Q: The target is a type II toxin-antitoxin system MqsR family toxin from unclassified Lentisphaerota, possibly just one domain of it: MDRKRHKKTPPFRKAKAVYELKTVREILRHPDPNPNVKWVFRKDERNKYEKLGYTLSQALNIVRMLRPKDFDISSPASSDRHAQTVDVYKIQDPYAPREKPRKLYMKFFVRFAETPDQADQLVMISFHD

The starting design is a 63-residue minibinder: DALRRLRRRYEKQLRLLESQLEQYRQQPDVGPKDRKSYRRFMETLEQQIEEFRRLIRRADAAQ

In silico complex, binder last:
């Protein structure tokens, strides 16, 4: 039995999330439709939560269920315009039937308000199985 | 007031970013294929830190 096979762990895995889930939940307290949630999907990824059969409210409720232990990794954003770190979470889909379990991958960042009159925004970049 | 609360939120986020940057700086041995991604991530954290420092200075100037 070969026990020597191992993969190199990415060096910046295991960092703590950059955005507090408390902040995310506070943004999500706004009633639906929540103007402080932005969905930024690439063209070929549009309607990702809808492909899972979920409404917007269901998708956001899954985000509300995230716990620190569900954090996977932080990474730089794909955009070149602004320095942006994004957090990746993975969670067992709480709405999936027990006979068809699945994991969900979520990627997002928080855009902090720039004036006291603005609210923070949750910017969802990925939401898929 | 609202401005002071906003400034405190920036300070908290800045401390988190600085802690993350320090944690990443202390990580040993980044393999050759990860070195570019590691460098880019570190640069992103540093730029975010500068952005939050700017936001704090702006909040201070507004008082």

How does it sit?

A: The structures and binding effects here, however plausible, are all computed rather than measured. The binder lays two helices against the target. The first runs along the target's Ala113, Thr115 and Pro116 and the loop from Phe12 to Glu20, with binder Arg9 and Lys12 forming salt bridges to target Asp120 and Glu20. On the second, Phe41 covers the target's Ser74 to Pro76, Gln48 hydrogen-bonds to its Tyr19 and Thr85, and Phe52 rests against its Phe112.

Q: Taking that as the current lead, does G31P undermine what it already does well?

A: No, it is predicted to keep pace. Position 31 lies in the binder's connecting loop, where neither flexible glycine nor rigid proline makes lasting contact with the target. Gly31 stays.

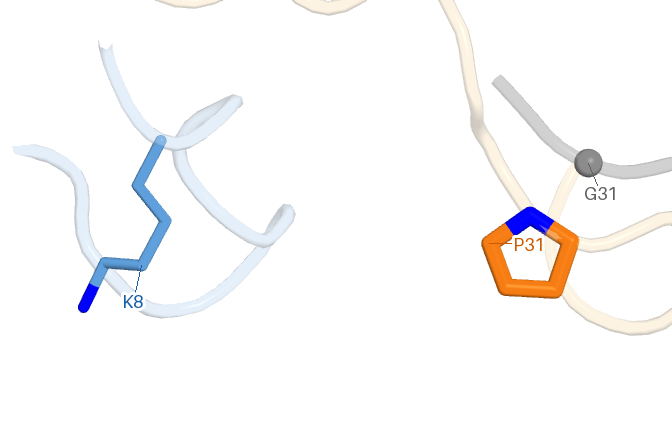
G31P near target Lys8, with the old side chain in gray, the new one in orange and target residues in blue. Only one of the repeated predictions is pictured each time, with dashes for its possible hydrogen bonds; the text goes by what most predictions agree on, which may be fewer bonds.

Q: Does Q23T compromise binding relative to the current lead?

A: No, predicted binding matches it. Gln23, on the first helix, only grazes the target's Ala15 and Lys16, so the shorter threonine gives up little by losing touch. The lead is unchanged.

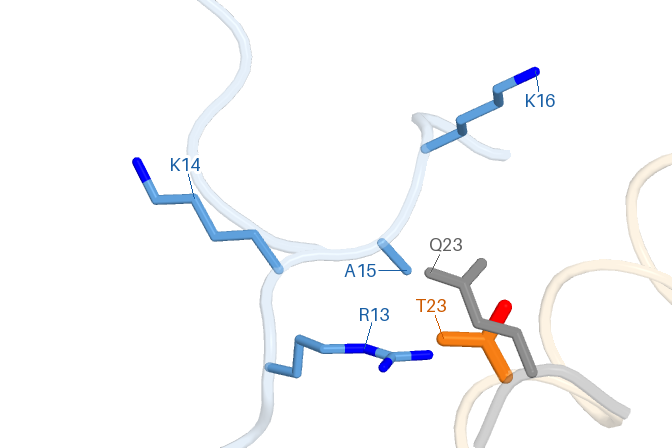
Q23T beside target Arg13, Lys14, Ala15 and Lys16.

Q: Would you expect S37L/F41W to improve, impair or maintain binding?

A: It likely maintains it. On the second helix, Leu37 loses serine's faint contact with target Phe12. The bulky Trp41 keeps the target's Ser75 and Pro76 but trades Ser74 and Thr85 for Pro10 and Ile73, apparently an even exchange. Neither is kept.

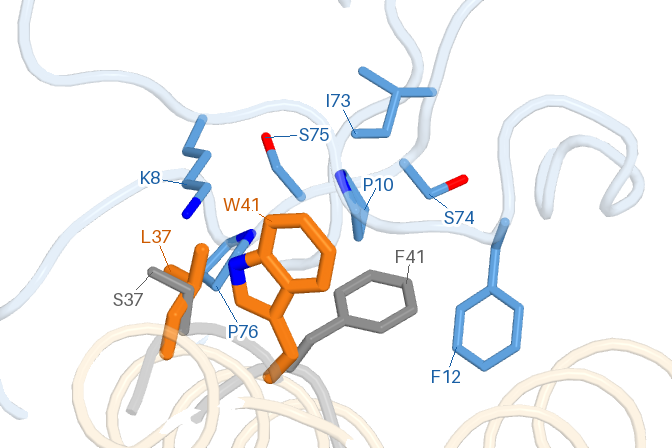
S37L/F41W with target Pro10, Phe12 and Ile73 to Pro76.

Q: If we swap in F41V/F52H, does the binder hold on any differently?

A: Yes, its predicted hold is far weaker, and it cannot be placed reliably on the target. The mutant replaces the ring over target Pro76 with a small valine and the ring against target Phe112 with a more polar histidine. Losing hydrophobic surface at both sites may be the cause, but their shares cannot be separated. The lead stands.

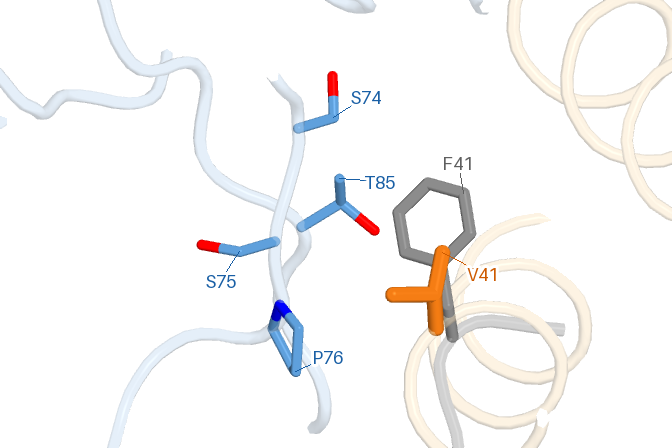
F41V with target Ser74, Ser75, Pro76 and Thr85.

Q: Does F52I alone undermine the current lead?

A: Yes, predicted binding falls. Isoleucine is hydrophobic, but it does not sustain phenylalanine's contact with target Phe112, which suggests that reach or ring shape matters. New contacts from binder Leu55 and Arg58 to target Glu114 do not make up for it. Phe52 stays.

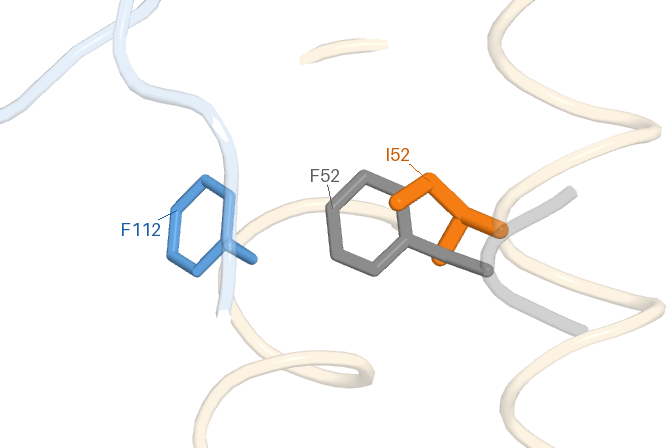
F52I opposite target Phe112.

Q: Does Q20L/S37F compromise binding?

A: No, it is a predicted improvement and becomes the current lead. On the first helix, Leu20 gives up glutamine's hydrogen bond to the backbone of target Lys16 and keeps a nonpolar contact with Val18. Phe37 reaches the target's Ile73, Ser75 and Pro76, where serine made no contact. Better hydrophobic coverage is a plausible reason, though neither substitution can be credited alone.

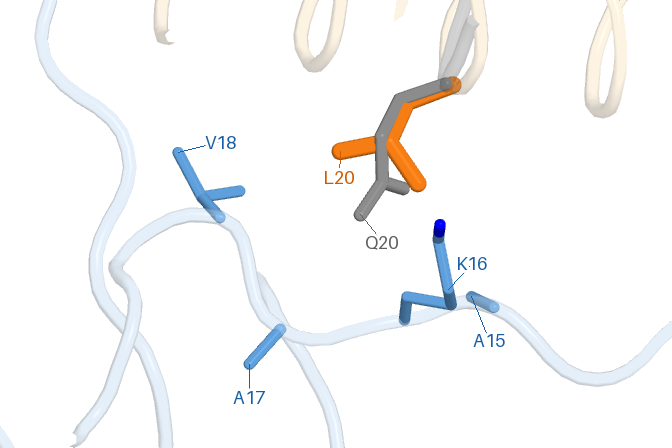
Q20L against target Ala15 to Val18.

Q: What is your estimate for F52L: better, worse or the same?

A: Likely worse. Like isoleucine, leucine loses the contact with target Phe112. Two aliphatic replacements falling short suggests that this site prefers an aromatic partner. Phe52 again stays.

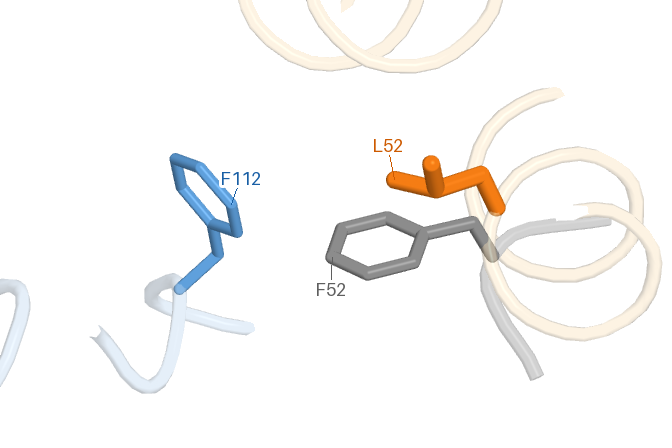
F52L opposite target Phe112.

Q: With T44A swapped in, does the grip change?

A: Yes, the binder is predicted to hold on better, and this mutant becomes the current lead. Thr44, on the second helix, touches the target's Pro76, Ala83, Gln84 and Thr85, while alanine keeps only Pro76 and Gln84. Lost contacts do not explain a gain, but alanine favors a helix more than threonine does and may fit a tight spot more easily.

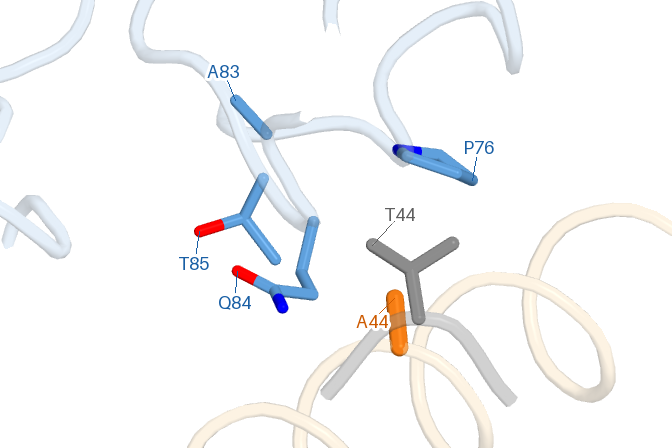
T44A among target Pro76, Ala83, Gln84 and Thr85.

Q: Does K12H/F41L undermine that lead?

A: No, it is predicted to build on it, and both substitutions carry forward. On the first helix, His12 replaces lysine's salt bridge to target Glu20 with a hydrogen bond and close contact. Leu41 still covers the target's Ser74 to Pro76 but releases Thr85, which binder Leu45 now meets. Binder Pro28 also picks up target Pro11. This mutant does not show which substitution matters more.

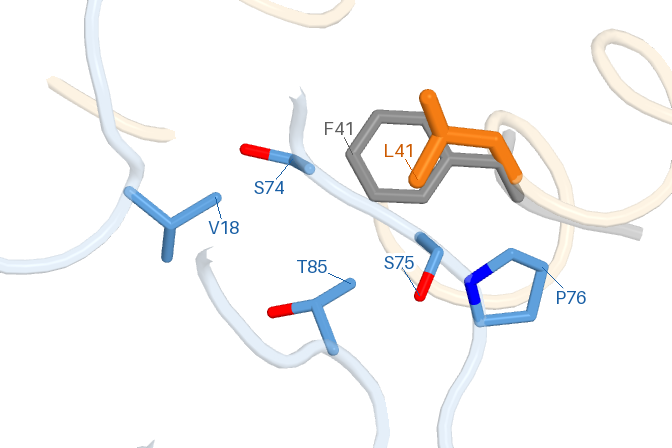
F41L with target Val18, Ser74 to Pro76 and Thr85.

Q: Does E51Q/R58Y compromise binding relative to the new lead?

A: No, the two are predicted to match. On the second helix, Gln51 removes a negative charge close to target Glu114, while Tyr58 loses arginine's glancing contact with Glu114 and Thr115. Relieving the repulsion sounds helpful, but the pair shows no net benefit and is not kept.

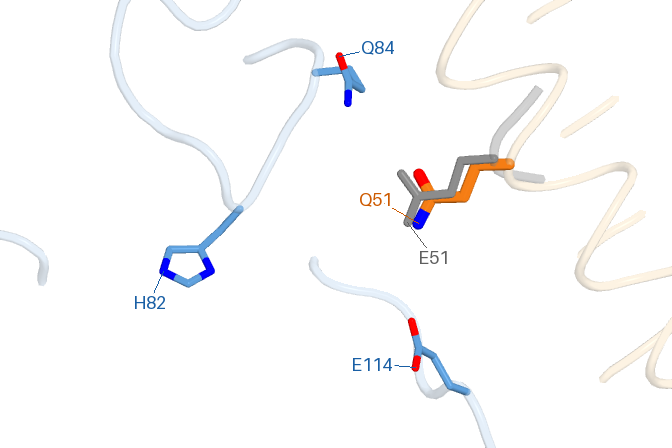
E51Q near target His82, Gln84 and Glu114.

Q: Is Y38H/R40H likely to improve, impair or maintain binding?

A: Likely to maintain it. Histidine at binder position 38 touches target Phe12 instead of tyrosine's partner Pro10, and His40 only brushes the target's Pro76, which arginine lay against. Binder Tyr24 and Gln27 gain hydrogen bonds to the target backbone, perhaps offsetting the losses. The lead is unchanged.

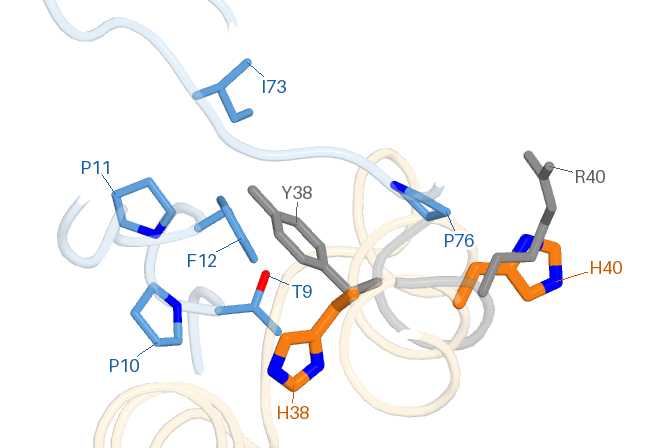
Y38H/R40H with target Thr9 to Phe12, Ile73 and Pro76.

Q: If we swap in D34P/L45E, does the binder hold on any differently?

A: Yes, its predicted hold weakens. Position 34 has no lasting target contact before or after. Glu45 still meets target Thr85, but brings a charge where leucine was nonpolar, and binder Ala44 loses target Pro76. Burying that charge may be costly, or proline may disturb the second helix. Neither is kept.

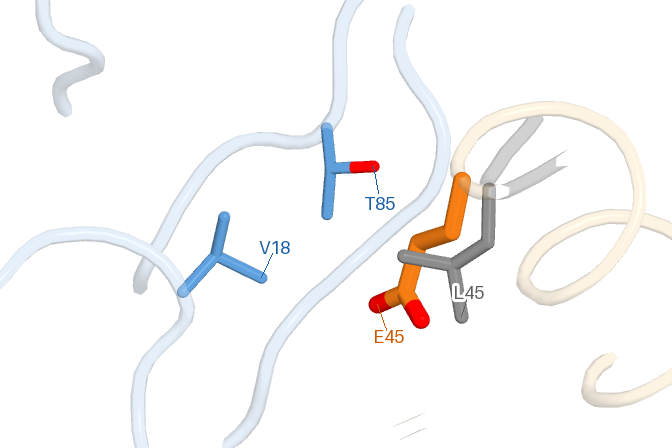
L45E beside target Val18 and Thr85.

Q: Does L20N/F52Q undermine the current lead?

A: Yes, binding is predicted to suffer. Asn20 hydrogen-bonds to the backbone of target Lys16 but loses leucine's contact with Val18, and Gln52 no longer holds target Phe112. The latter fits the other losses at position 52, so asparagine cannot be judged separately. The lead stands.

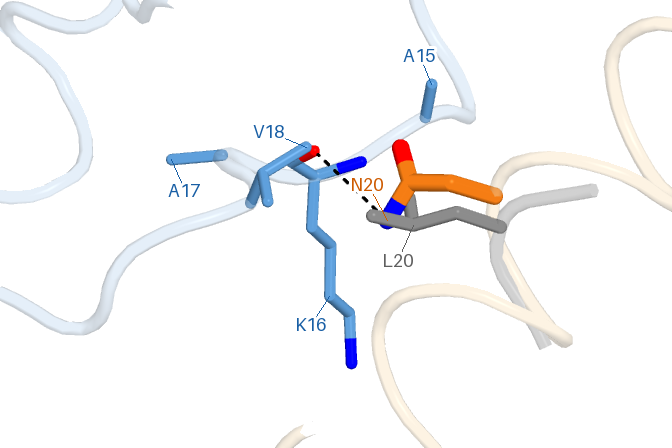
L20N against target Ala15 to Val18.

Q: Does A2I/L55R compromise binding?

A: No, it is predicted to match the lead. Ile2, at the start of the first helix, firms up a faint contact with target Pro116. Arg55 turns a glancing contact with target Glu114 into a salt bridge and hydrogen-bonds to the backbone of Phe112 and Ala113. These additions bring no clear gain, possibly because water competes for such polar partners, and they are not kept.

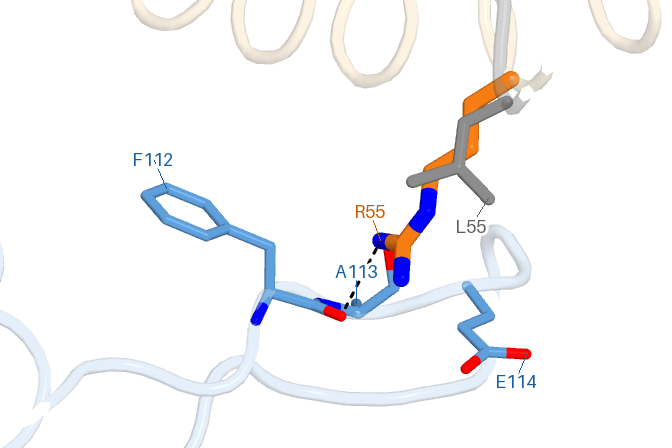
L55R with target Phe112, Ala113 and Glu114.

Q: What do you expect from Y38L?

A: It likely maintains binding. Leucine shifts the contact from target Pro10 to Phe12, which binder Phe37 now also touches. Position 38 seems to tolerate varied side chains, and Tyr38 stays.

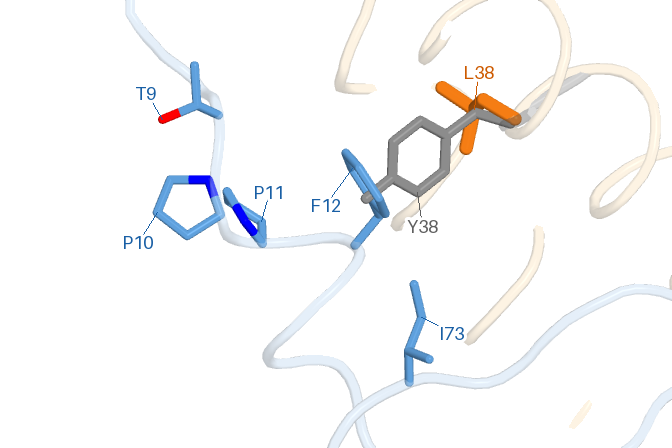
Y38L with target Thr9 to Phe12 and Ile73.

Q: Does swapping in D34K/Q63M change the hold?

A: Not really; the prediction is about the same. Neither binder position 34 nor the C-terminal position 63 makes lasting target contact in either form, which may be why even a charge reversal passes unnoticed. Neither is kept.

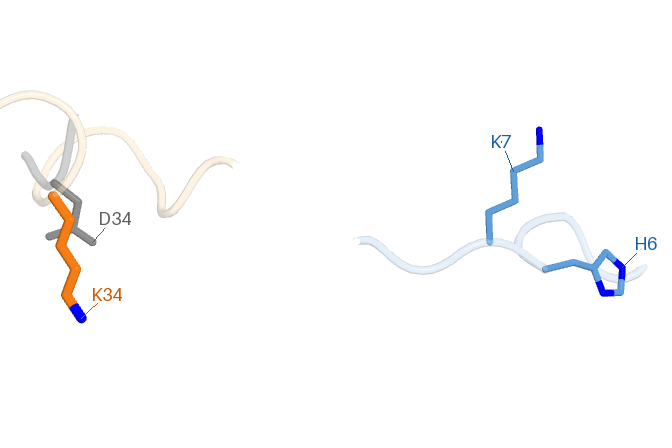
D34K near target His6 and Lys7.

Q: Does D34K/L41F undermine the current lead?

A: No, it is predicted to keep pace. Lys34 again stays clear of the target, while Phe41 regains target Thr85 as binder Leu45 loses it. Leucine and phenylalanine look interchangeable here, hinting that His12 mattered in the earlier pair, though it is never tested alone. The lead stands.

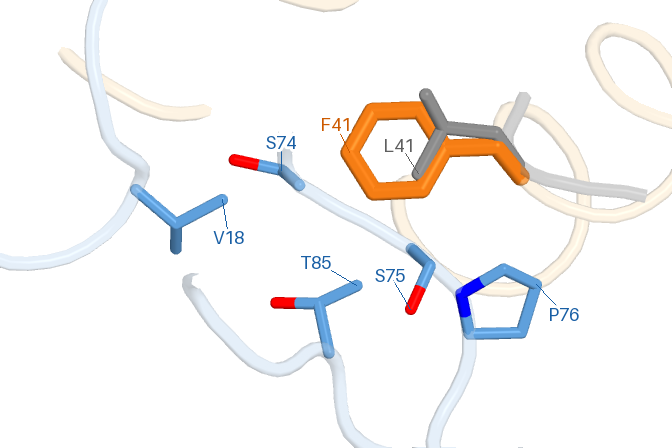
L41F with target Val18, Ser74 to Pro76 and Thr85.

Q: Which design comes out best overall?

A: The one carrying K12H/Q20L/S37F/F41L/T44A, with a confidently modelled interface and far better predicted binding than the start: DALRRLRRRYEHQLRLLESLLEQYRQQPDVGPKDRKFYRRLMEALEQQIEEFRRLIRRADAAQ

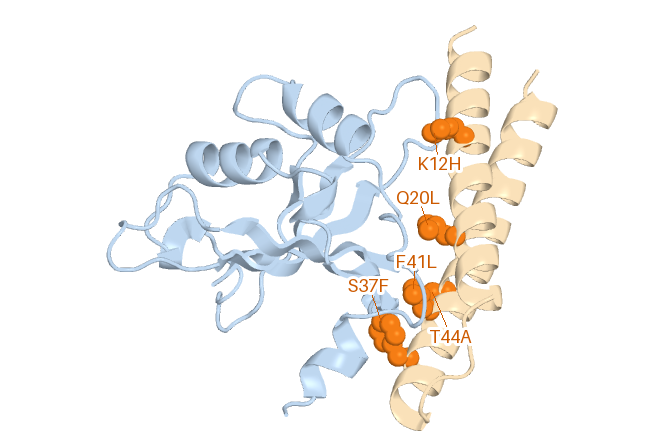
The final complex, with the target in pale blue, the binder in pale orange and side chains that differ from the start as orange spheres.

Q: What does this target want from a binder?

A: The predictions favor phenylalanine at binder position 52, against target Phe112. Over the target's Ile73 to Pro76, they favor Phe37 with a sizeable hydrophobic residue at 41 and a small alanine at 44. Leu20 against target Val18, Leu45 against Thr85 and His12 hydrogen-bonding to Glu20 also belong to the favored design, though their evidence comes from paired substitutions.

The best model also retains binder Leu3 and Leu6 against target Pro116, Arg9 paired with Asp120, Gln13 bonded to the Val18 backbone, Tyr24 against Phe12, and Gln48 bonded to Tyr19 and Thr85, none of them tested by substitution.

The predictions argue against aliphatic or polar replacements at 52 and, less certainly, against valine at 41, glutamate at 45 or proline at 34. Extra contacts around target Glu114, and changes at binder positions that stay clear of the target, bring no predicted gain in these mutants.